The target is a beta-hydroxyacyl-ACP dehydratase from Streptomyces: MSPACTPVAGRIEHGTAPDGTARVSMTVGPGEPVFPGHYPGFPIFPGVCVIEFLHRGALAAAPEPDHTWVLSGIESARFTNPVFPGDTLTADLTWRRDGADGRCSASVTGPRGGVARIALRFEDEGAR

The starting design is a 72-residue minibinder: NIEFLEREQDGNVTRLRPDGIEMTVLAIVQFIYEGTRYLYAYAEDADGRIWRIIAEIDPNDPKKATAVDVQF

A model of the two together, with the target as the first chain:
Amino acid sequence: MSPACTPVAGRIEHGTAPDGTARVSMTVGPGEPVFPGHYPGFPIFPGVCVIEFLHRGALAAAPEPDHTWVLSGIESARFTNPVFPGDTLTADLTWRRDGADGRCSASVTGPRGGVARIALRFEDEGAR
Amino acid sequence: NIEFLEREQDGNVTRLRPDGIEMTVLAIVQFIYEGTRYLYAYAEDADGRIWRIIAEIDPNDPKKATAVDVQF
Repeated sequence: MSPACTPVAGRIEHGTAPDGTARVSMTVGPGEPVFPGHYPGFPIFPGVCVIEFLHRGALAAAPEPDHTWVLSGIESARFTNPVFPGDTLTADLTWRRDGADGRCSASVTGPRGGVARIALRFEDEGAR
Repeated sequence: NIEFLEREQDGNVTRLRPDGIEMTVLAIVQFIYEGTRYLYAYAEDADGRIWRIIAEIDPNDPKKATAVDVQF
């Protein structure tokens, strides 16, 4: 994905929390293309960009790694603290399969504590 | 290619029509990059499919945009 065509330029790192929970992280660089316009003089990483971070992170941590998972819903999104340039975001991801649907719940934190809690729904479109 | 169909009282776009497919905006931002104004959104069509849209906003008509990248 081209940095010029995406508001989320950071590289997503995938790992595991000590308790086995899937974990993704990304450092929000000061050069993110959204900052000059969101907002002039007071840069805040937009909620839609946090959602993209989690969308990509959830796919990286998805069960059945040889299957194609497609985002089919943003079931909830609750934002609690702003995200500023230089922040590293960490999300702990809980995947659950619900029949033909998958769900990924994310708890996002940053250097000042909780950032967001977001629940995404995916459809399993089968093996690649 | 993209028409801005509705806005809330705060000016935020709530509905889009990329290439004739009407959608409800779920999350959106506008930003300026190298002198060009862009729109970036997640939106849902009538069939429940989620679309990720990046578009260049027309500098002469802020109610229109040309798609740069559209994914489902």

The site spans a target helix bearing Val48, Ile51, Glu52 and His55, a strand including Leu71 to Ile74, and loops bearing Cys5, Pro7, Pro33 and Val34. The binder meets it with a beta sheet, chiefly Ala27, Val29 and Phe31 on strand 3, Tyr40 and Tyr42 on strand 4, and Ile50 on strand 5. All structures and outcomes here are computed rather than measured, and real binding may differ. Each design is built on and compared with the incumbent, the best design so far.

Design 1 makes Y40I/Y42M on strand 4. One would expect it to bind far more weakly than the starting design. Binder Tyr40 lies against target Pro7, Val48 and Glu52, while Tyr42 spans the target's helix and strand and hydrogen-bonds to its His55. The variant has no reliable pose, suggesting that aliphatic side chains cannot replace both rings, although neither mutation is isolated.

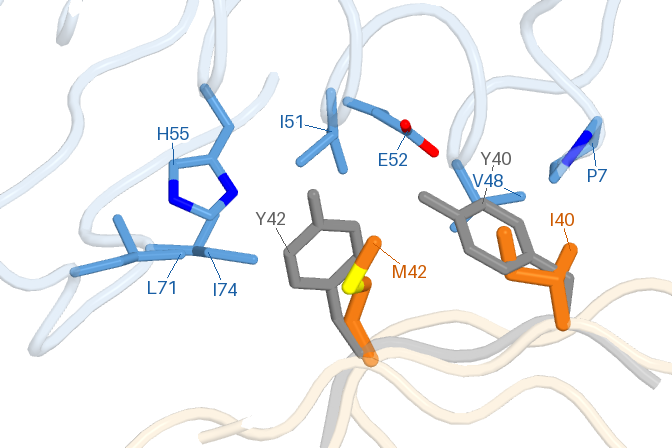
Y40I/Y42M laid onto the earlier pose, with old side chains in gray, new ones in orange and target residues, including Val48, Glu52 and His55, in blue. The close-ups each come from a single predicted structure, whose polar contacts are dashed; the text goes by what most predictions agree on, which may be fewer bonds.

Design 2, with R52P/F72Y, should by prediction bind about as avidly as the incumbent. On strand 5, binder Arg52 grazes target Glu52, and the proline grazes target His55. The terminal Phe72 hardly reaches target Val70, whereas Tyr72 hydrogen-bonds to target Glu52 and lies against target His55, Arg56 and Leu59. The pose shifts and other contacts are exchanged, with no net benefit, so the starting design stays.

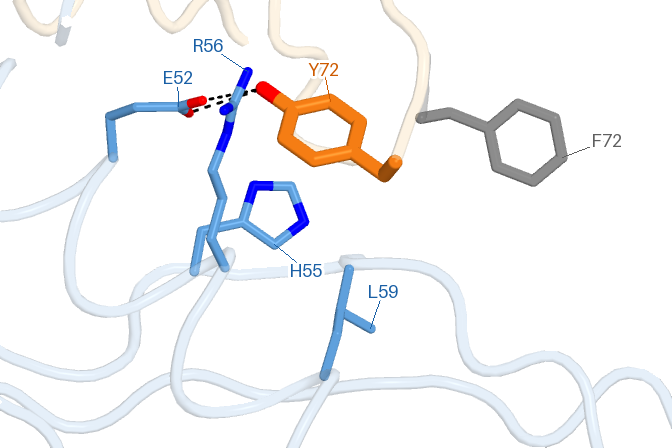
F72Y with the old binder laid onto the new pose, beside target Glu52, His55, Arg56 and Leu59.

Design 3, the Y40F variant, probably binds far more strongly, as modelled. Binder Phe40 keeps the ring contacts with target Pro7, Val48 and Glu52 but gives up the hydrogen bond to Glu52. Nearby, binder Val29 gains target Val34, and binder Phe31 gains target Cys5 and Thr6. The hydroxyl may cost more in lost hydration or crowding than its hydrogen bond repays. Y40F is carried forward.

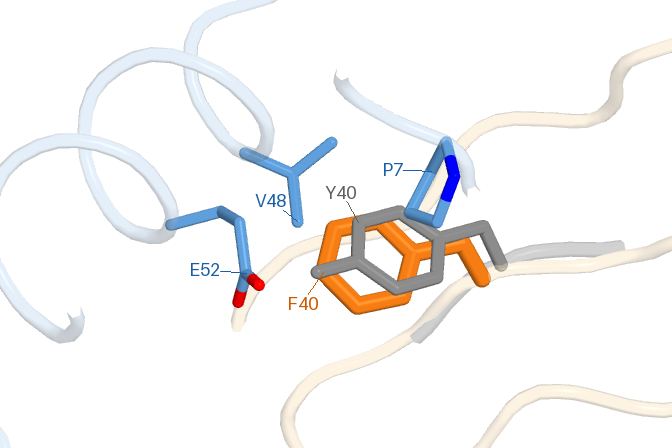
Y40F beside target Pro7, Val48 and Glu52.

Design 4 adds P18I/I28Q, and one would expect much tighter binding than with the incumbent. Binder position 18, on strand 2, has no stable target contact with either residue, and position 28, on strand 3, only brushes target Val48 before and after. Binder Phe31 loses target Thr6. The contacts do not explain the gain, and neither mutation can be credited alone. Both are carried forward.

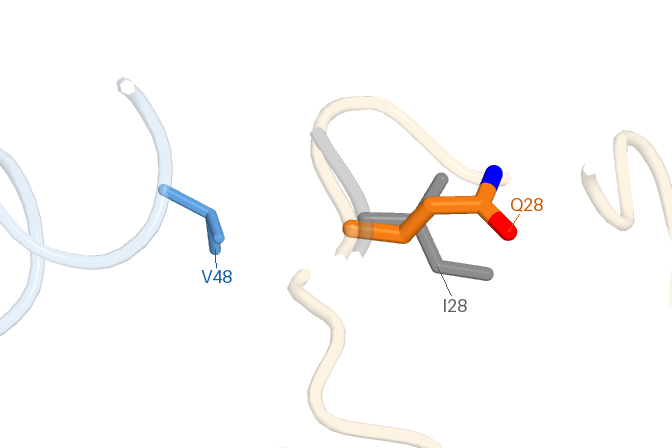
I28Q beside target Val48.

Design 5, with R52Y/F72I, is predicted to bind less avidly than the incumbent. Binder Arg52 now forms a salt bridge with target Glu52, despite the like charge of target Arg56 nearby. Tyr52 substitutes packing and a hydrogen bond to that glutamate, while binder Tyr42 loses its own hydrogen bond to it. Binder position 72 just skims target Val70 either way. Loss of the charge pair is a plausible cause, though not an isolated one.

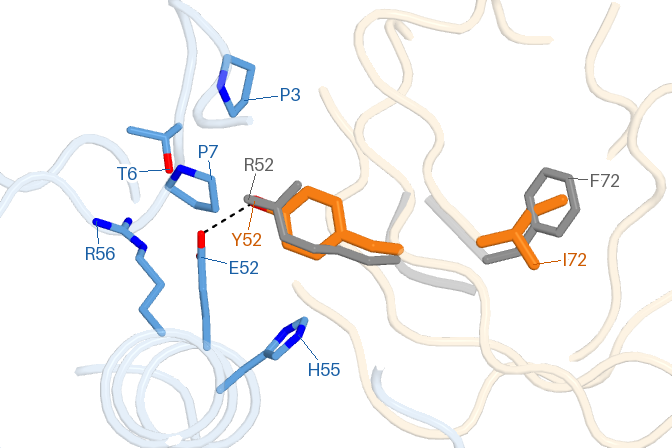
R52Y/F72I with target residues including Glu52, His55 and Arg56.

Design 6 carries F72W and, by computation, probably binds about as strongly as the incumbent. Tryptophan, like phenylalanine, makes only glancing contact with target Val70. A larger ring at the binder's C terminus apparently finds no further surface to cover, and the mutation is not kept.

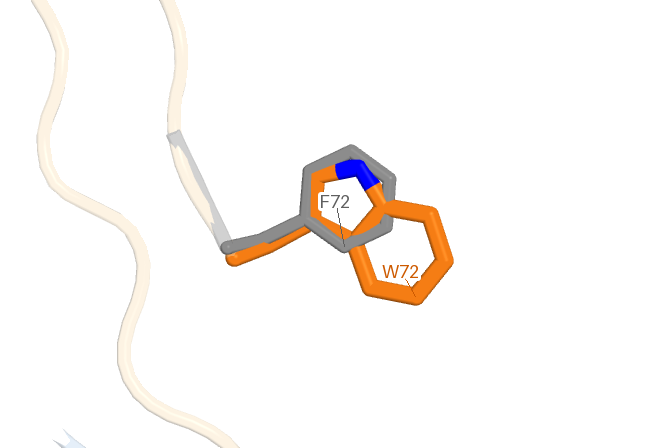
F72W, with no target residue close enough to be drawn.

Design 7 makes Y33H on strand 3. One would expect it to bind about as tightly as the incumbent. Binder Tyr33 rests on target Ala4 and Cys5, whereas the histidine has no lasting partner. This contact with the target's N-terminal loop therefore seems to contribute little. The incumbent retains Tyr33.

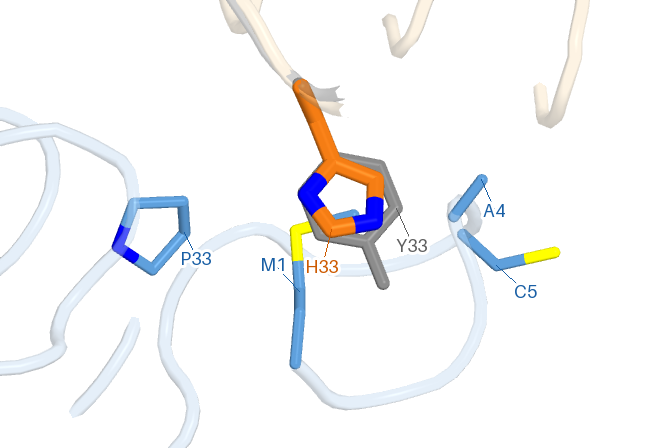
Y33H with target Met1, Ala4, Cys5 and Pro33.

Design 8, with Q28F/F40Y/I54S, should bind far less avidly according to the prediction. Binder position 28 remains marginal to target Val48. Tyr40 regains the hydrogen bond to target Glu52 but loses target Val48 and Cys49. On strand 5, Ser54 bonds to the backbone of target Ala4, where Ile54 only brushed target Cys5. The returning hydroxyl is a likely contributor given design 3, but the other mutations may share the cost.

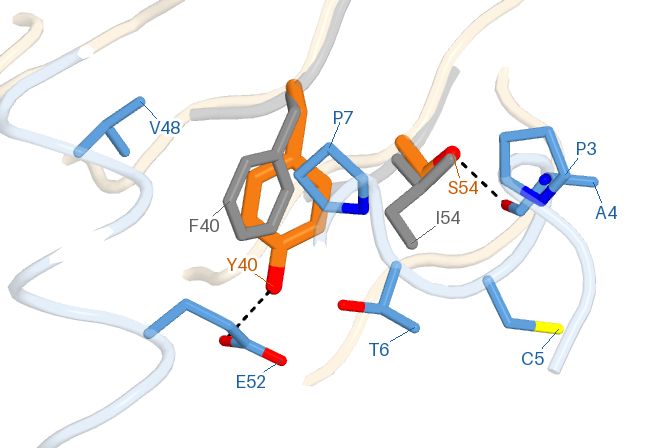
F40Y/I54S with target residues including Ala4, Cys5, Pro7, Val48 and Glu52.

Design 9 combines Y38L/Y42N on strand 4 and probably binds far less strongly, as modelled. In the incumbent, binder Tyr38 touches target Cys5, while Tyr42 covers target Val48, Ile51, Leu71 and Ile74 and hydrogen-bonds to target Glu52 and His55. The variant cannot be placed with confidence. Asparagine is presumably too short and polar for that hydrophobic patch, although Y38L may also matter.

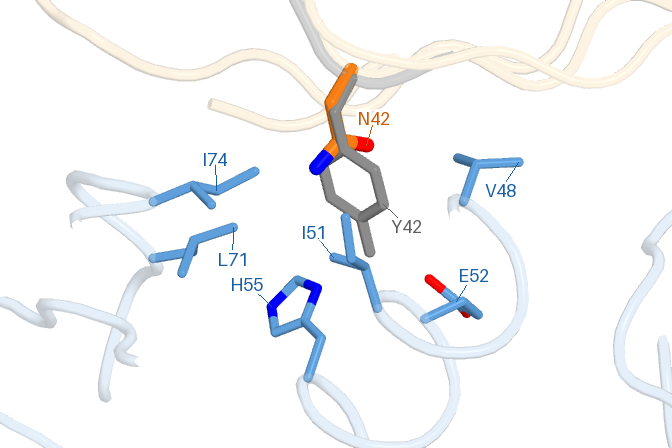
Y42N laid onto the earlier pose, with target Val48, Ile51, Glu52, His55, Leu71 and Ile74.

Design 10 makes E22D/F40Y, and one would expect much weaker binding than with the incumbent. Binder position 22, on strand 3, has no steady partner with either acid. Tyr40 keeps the packing of Phe40 and adds a hydrogen bond to target Glu52, but binder Val29 loses target Val34, and binder Phe31 and Tyr33 lose target Cys5. This roughly reverses design 3, suggesting that the hydroxyl disturbs how the neighbouring strand settles.

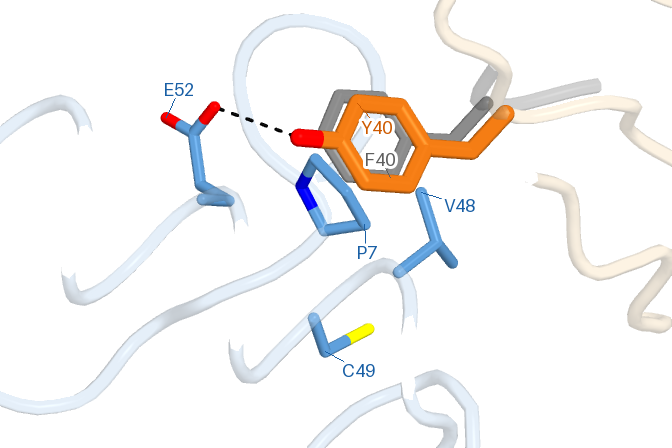
F40Y beside target Pro7, Val48, Cys49 and Glu52.

Design 11, with I32K/Y38R/R52I, is computed to bind far less avidly than the incumbent. Binder position 32, on strand 3, grazes target Pro33 in both forms. Arg38 loses the tyrosine's contact with target Cys5, and Ile52 trades the salt bridge with target Glu52 for packing against target Met1. New contacts elsewhere with the target's N terminus evidently do not compensate. The lost salt bridge recalls design 5, but the mutations cannot be separated.

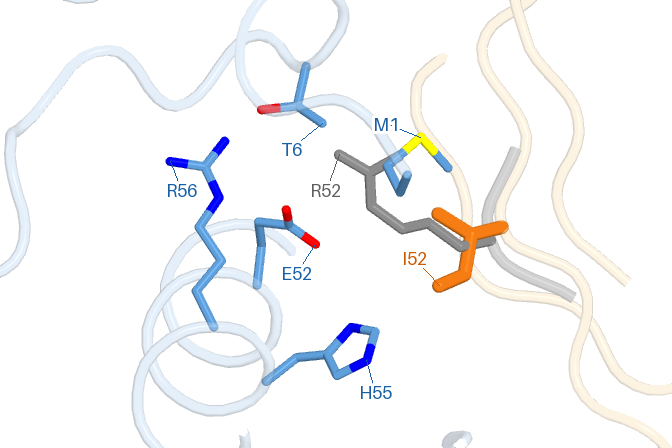
R52I with target Met1, Thr6, Glu52, His55 and Arg56.

Design 12 carries Q28M/F31L/I54V and probably binds more strongly, by prediction. Binder Leu31 keeps the phenylalanine's contacts with target Pro7, Pro33 and Val34 and exchanges target Cys5 for Met1. Val54 also meets target Met1, while Met28, like the glutamine, scarcely reaches target Val48. On strand 5, binder Arg49 gains packing against target Ser72, and binder Ile50 gains target Ile74 and a backbone-to-backbone hydrogen bond with target Ser72. Closer strand pairing may underlie the improvement, but no single mutation can claim it. All three are carried forward.

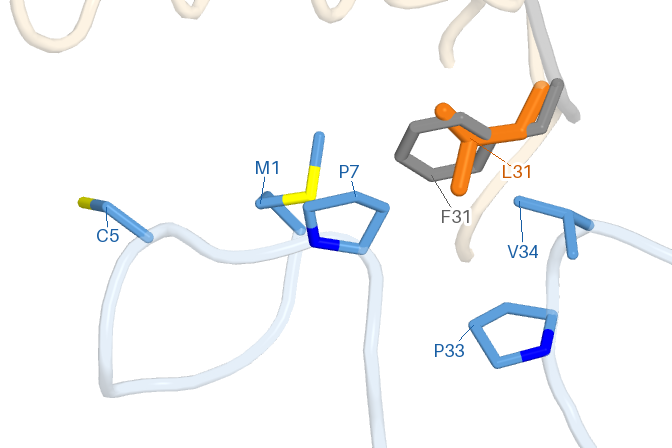
F31L with target Met1, Cys5, Pro7, Pro33 and Val34.

Design 13 makes I50L. One would expect it to bind about as tightly as the new incumbent. Binder Leu50 lies along target Leu71 to Ile74 as isoleucine does and preserves the backbone hydrogen bond with target Ser72. Binder Tyr42 and Arg49 each lose some packing, at no evident cost. Either branching pattern seems to suit this position, and Ile50 stays.

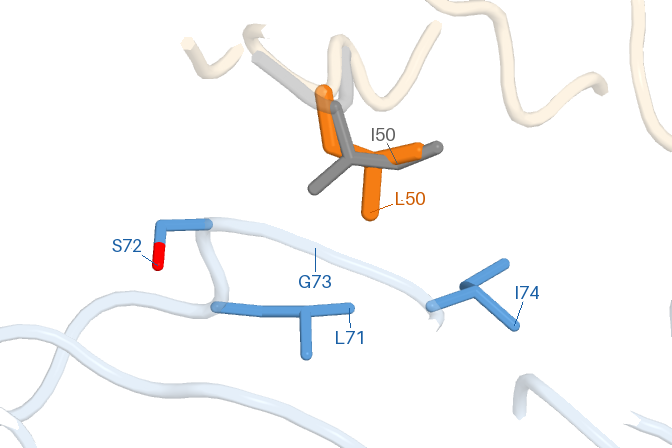
I50L beside target Leu71, Ser72, Gly73 and Ile74.

Design 14, with R49K, should bind about as avidly as the incumbent, as modelled. Binder Arg49 rests on target Ser72 and forms a salt bridge with target Glu123. Lysine holds neither contact, and the backbone bond between binder Ile50 and target Ser72 also disappears. These polar interactions thus appear dispensable, which weakens strand pairing as an explanation for design 12. The mutation is not kept.

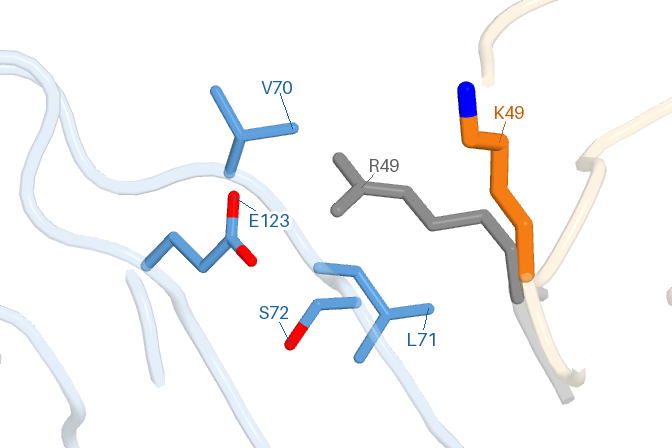
R49K with target Val70, Leu71, Ser72 and Glu123.

Design 15, the Y42R variant, probably binds far less strongly, by computation. Binder Tyr42 combines packing on target Val48, Ile51, Leu71 and Ile74 with hydrogen bonds to target Glu52 and His55, whereas arginine yields no dependable pose. Here the position is isolated. A flexible, charged side chain seems a poor substitute for the ring on this largely nonpolar surface, even with a glutamate nearby.

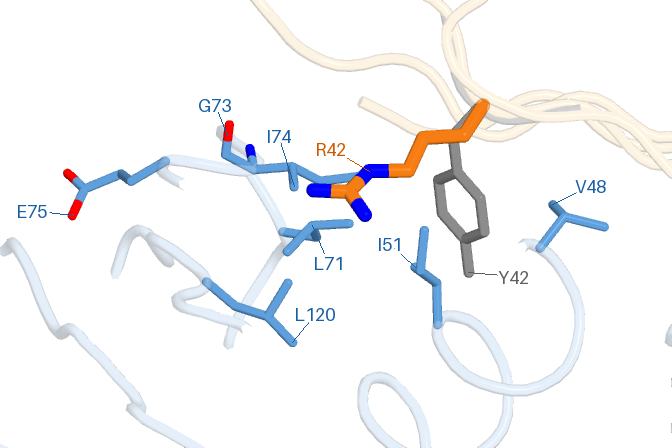
Y42R laid onto the earlier pose, with target residues including Val48, Ile51, Leu71 and Ile74.

Design 16 makes G48E on strand 5, and one would expect binding about as tight as the incumbent's. Both glycine and glutamate only skirt target Ser72 and Arg121. The added carboxylate forms no salt bridge with that arginine, so being near an opposite charge appears insufficient here. The binder keeps Gly48.

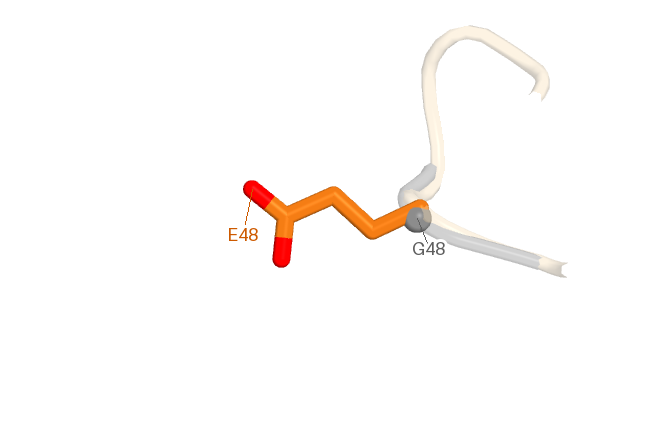
G48E, with no target residue near enough to be shown.

Design 17, with Y38F/F40D/I50L, is predicted to bind far less avidly than the incumbent. Beforehand, binder Tyr38 touches target Met1, Phe40 covers target Pro7, Val48 and Glu52, and Ile50 follows the target strand. Afterwards no credible pose emerges. I50L alone is neutral and Y38F is conservative, so suspicion falls on Asp40, which removes a ring and would put negative charge beside target Glu52. That mutation is not tested alone.

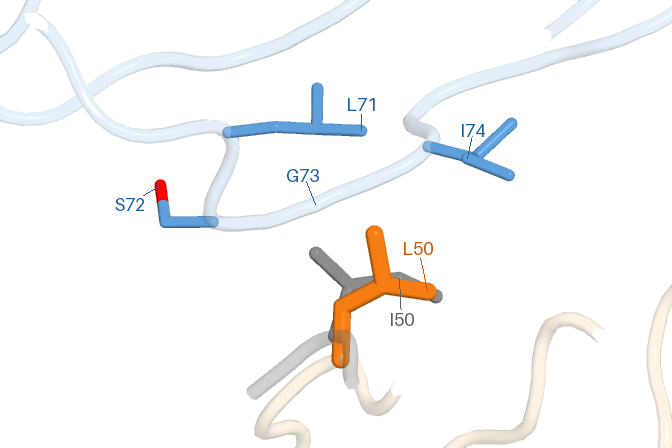
I50L with target Leu71, Ser72, Gly73 and Ile74.

Design 18 carries G20D and probably binds about as strongly as the incumbent, as modelled. The position lies in a binder loop and has no persistent target contact as glycine or aspartate, which is consistent with the unchanged result. The mutation is not kept.

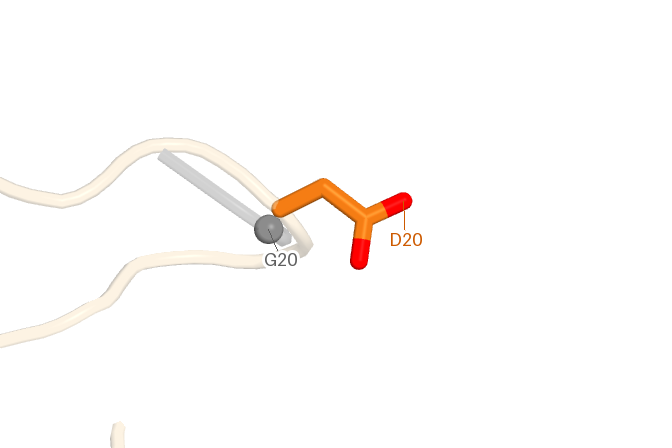
G20D, with no target residue within drawing range.

Design 19 makes I32A/F40H. One would expect it to bind about as tightly as the incumbent. Binder Ala32 gives up a faint contact with target Pro33. His40 keeps target Pro7 but leaves target Val48 and Glu52, instead touching target Thr6 and hydrogen-bonding to the backbone of target Pro3. A smaller polar ring can apparently find compensating contacts, at least alongside I32A. The incumbent is unchanged.

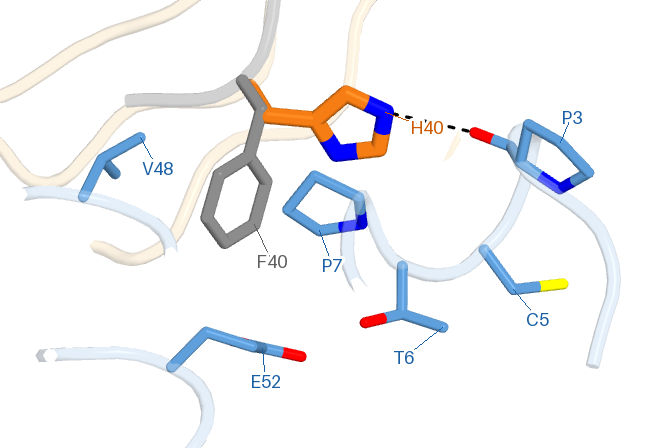
F40H with target Pro3, Cys5, Thr6, Pro7, Val48 and Glu52.

The best design overall is design 12, which carries P18I/I28M/F31L/Y40F/I54V relative to the start. It has a confidently modelled interface and is predicted to bind far more tightly than the starting design.

Its sequence is: NIEFLEREQDGNVTRLRIDGIEMTVLAMVQLIYEGTRYLFAYAEDADGRIWRIVAEIDPNDPKKATAVDVQF

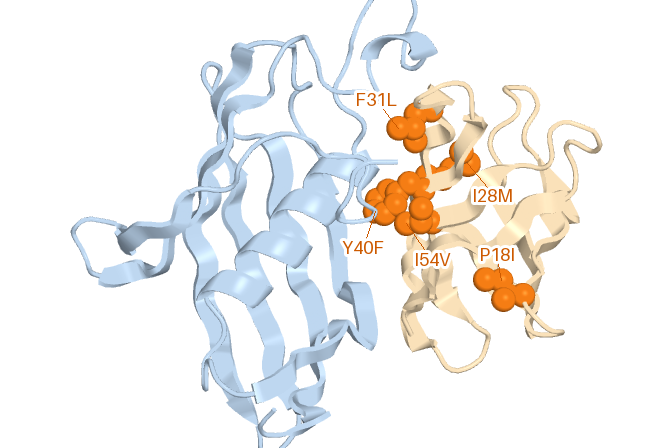
The whole final complex, with the target in pale blue, the binder in pale orange and side chains that differ from the start as orange spheres.

For this target, the predictions favor a largely hydrophobic sheet face built around binder positions 40 and 42. Position 42 is best served by tyrosine, whose ring covers the patch between the target's helix and strand while its hydroxyl reaches target Glu52 and His55. Position 40 favors phenylalanine against target Pro7 and Val48, with histidine tolerated in the one combination tried. Around them, the best design sets aliphatic Ala27, Val29 and Leu31 against target Val48 and the adjoining loops, and position 50 accepts isoleucine or leucine along the target strand. Binder Arg52, paired with target Glu52, seems worth keeping, although that evidence comes only from combined mutations.

Binder positions 20, 33, 48, 49 and 72 tolerate the single mutations tried without benefiting from them, while P18I/I28Q shows that residues with little target contact can still matter. The predictions disfavor tyrosine at position 40 despite its extra hydrogen bond, and they disfavor every design that replaces the ring at position 40 or 42 with a nonaromatic side chain, whether hydrophobic, polar or charged.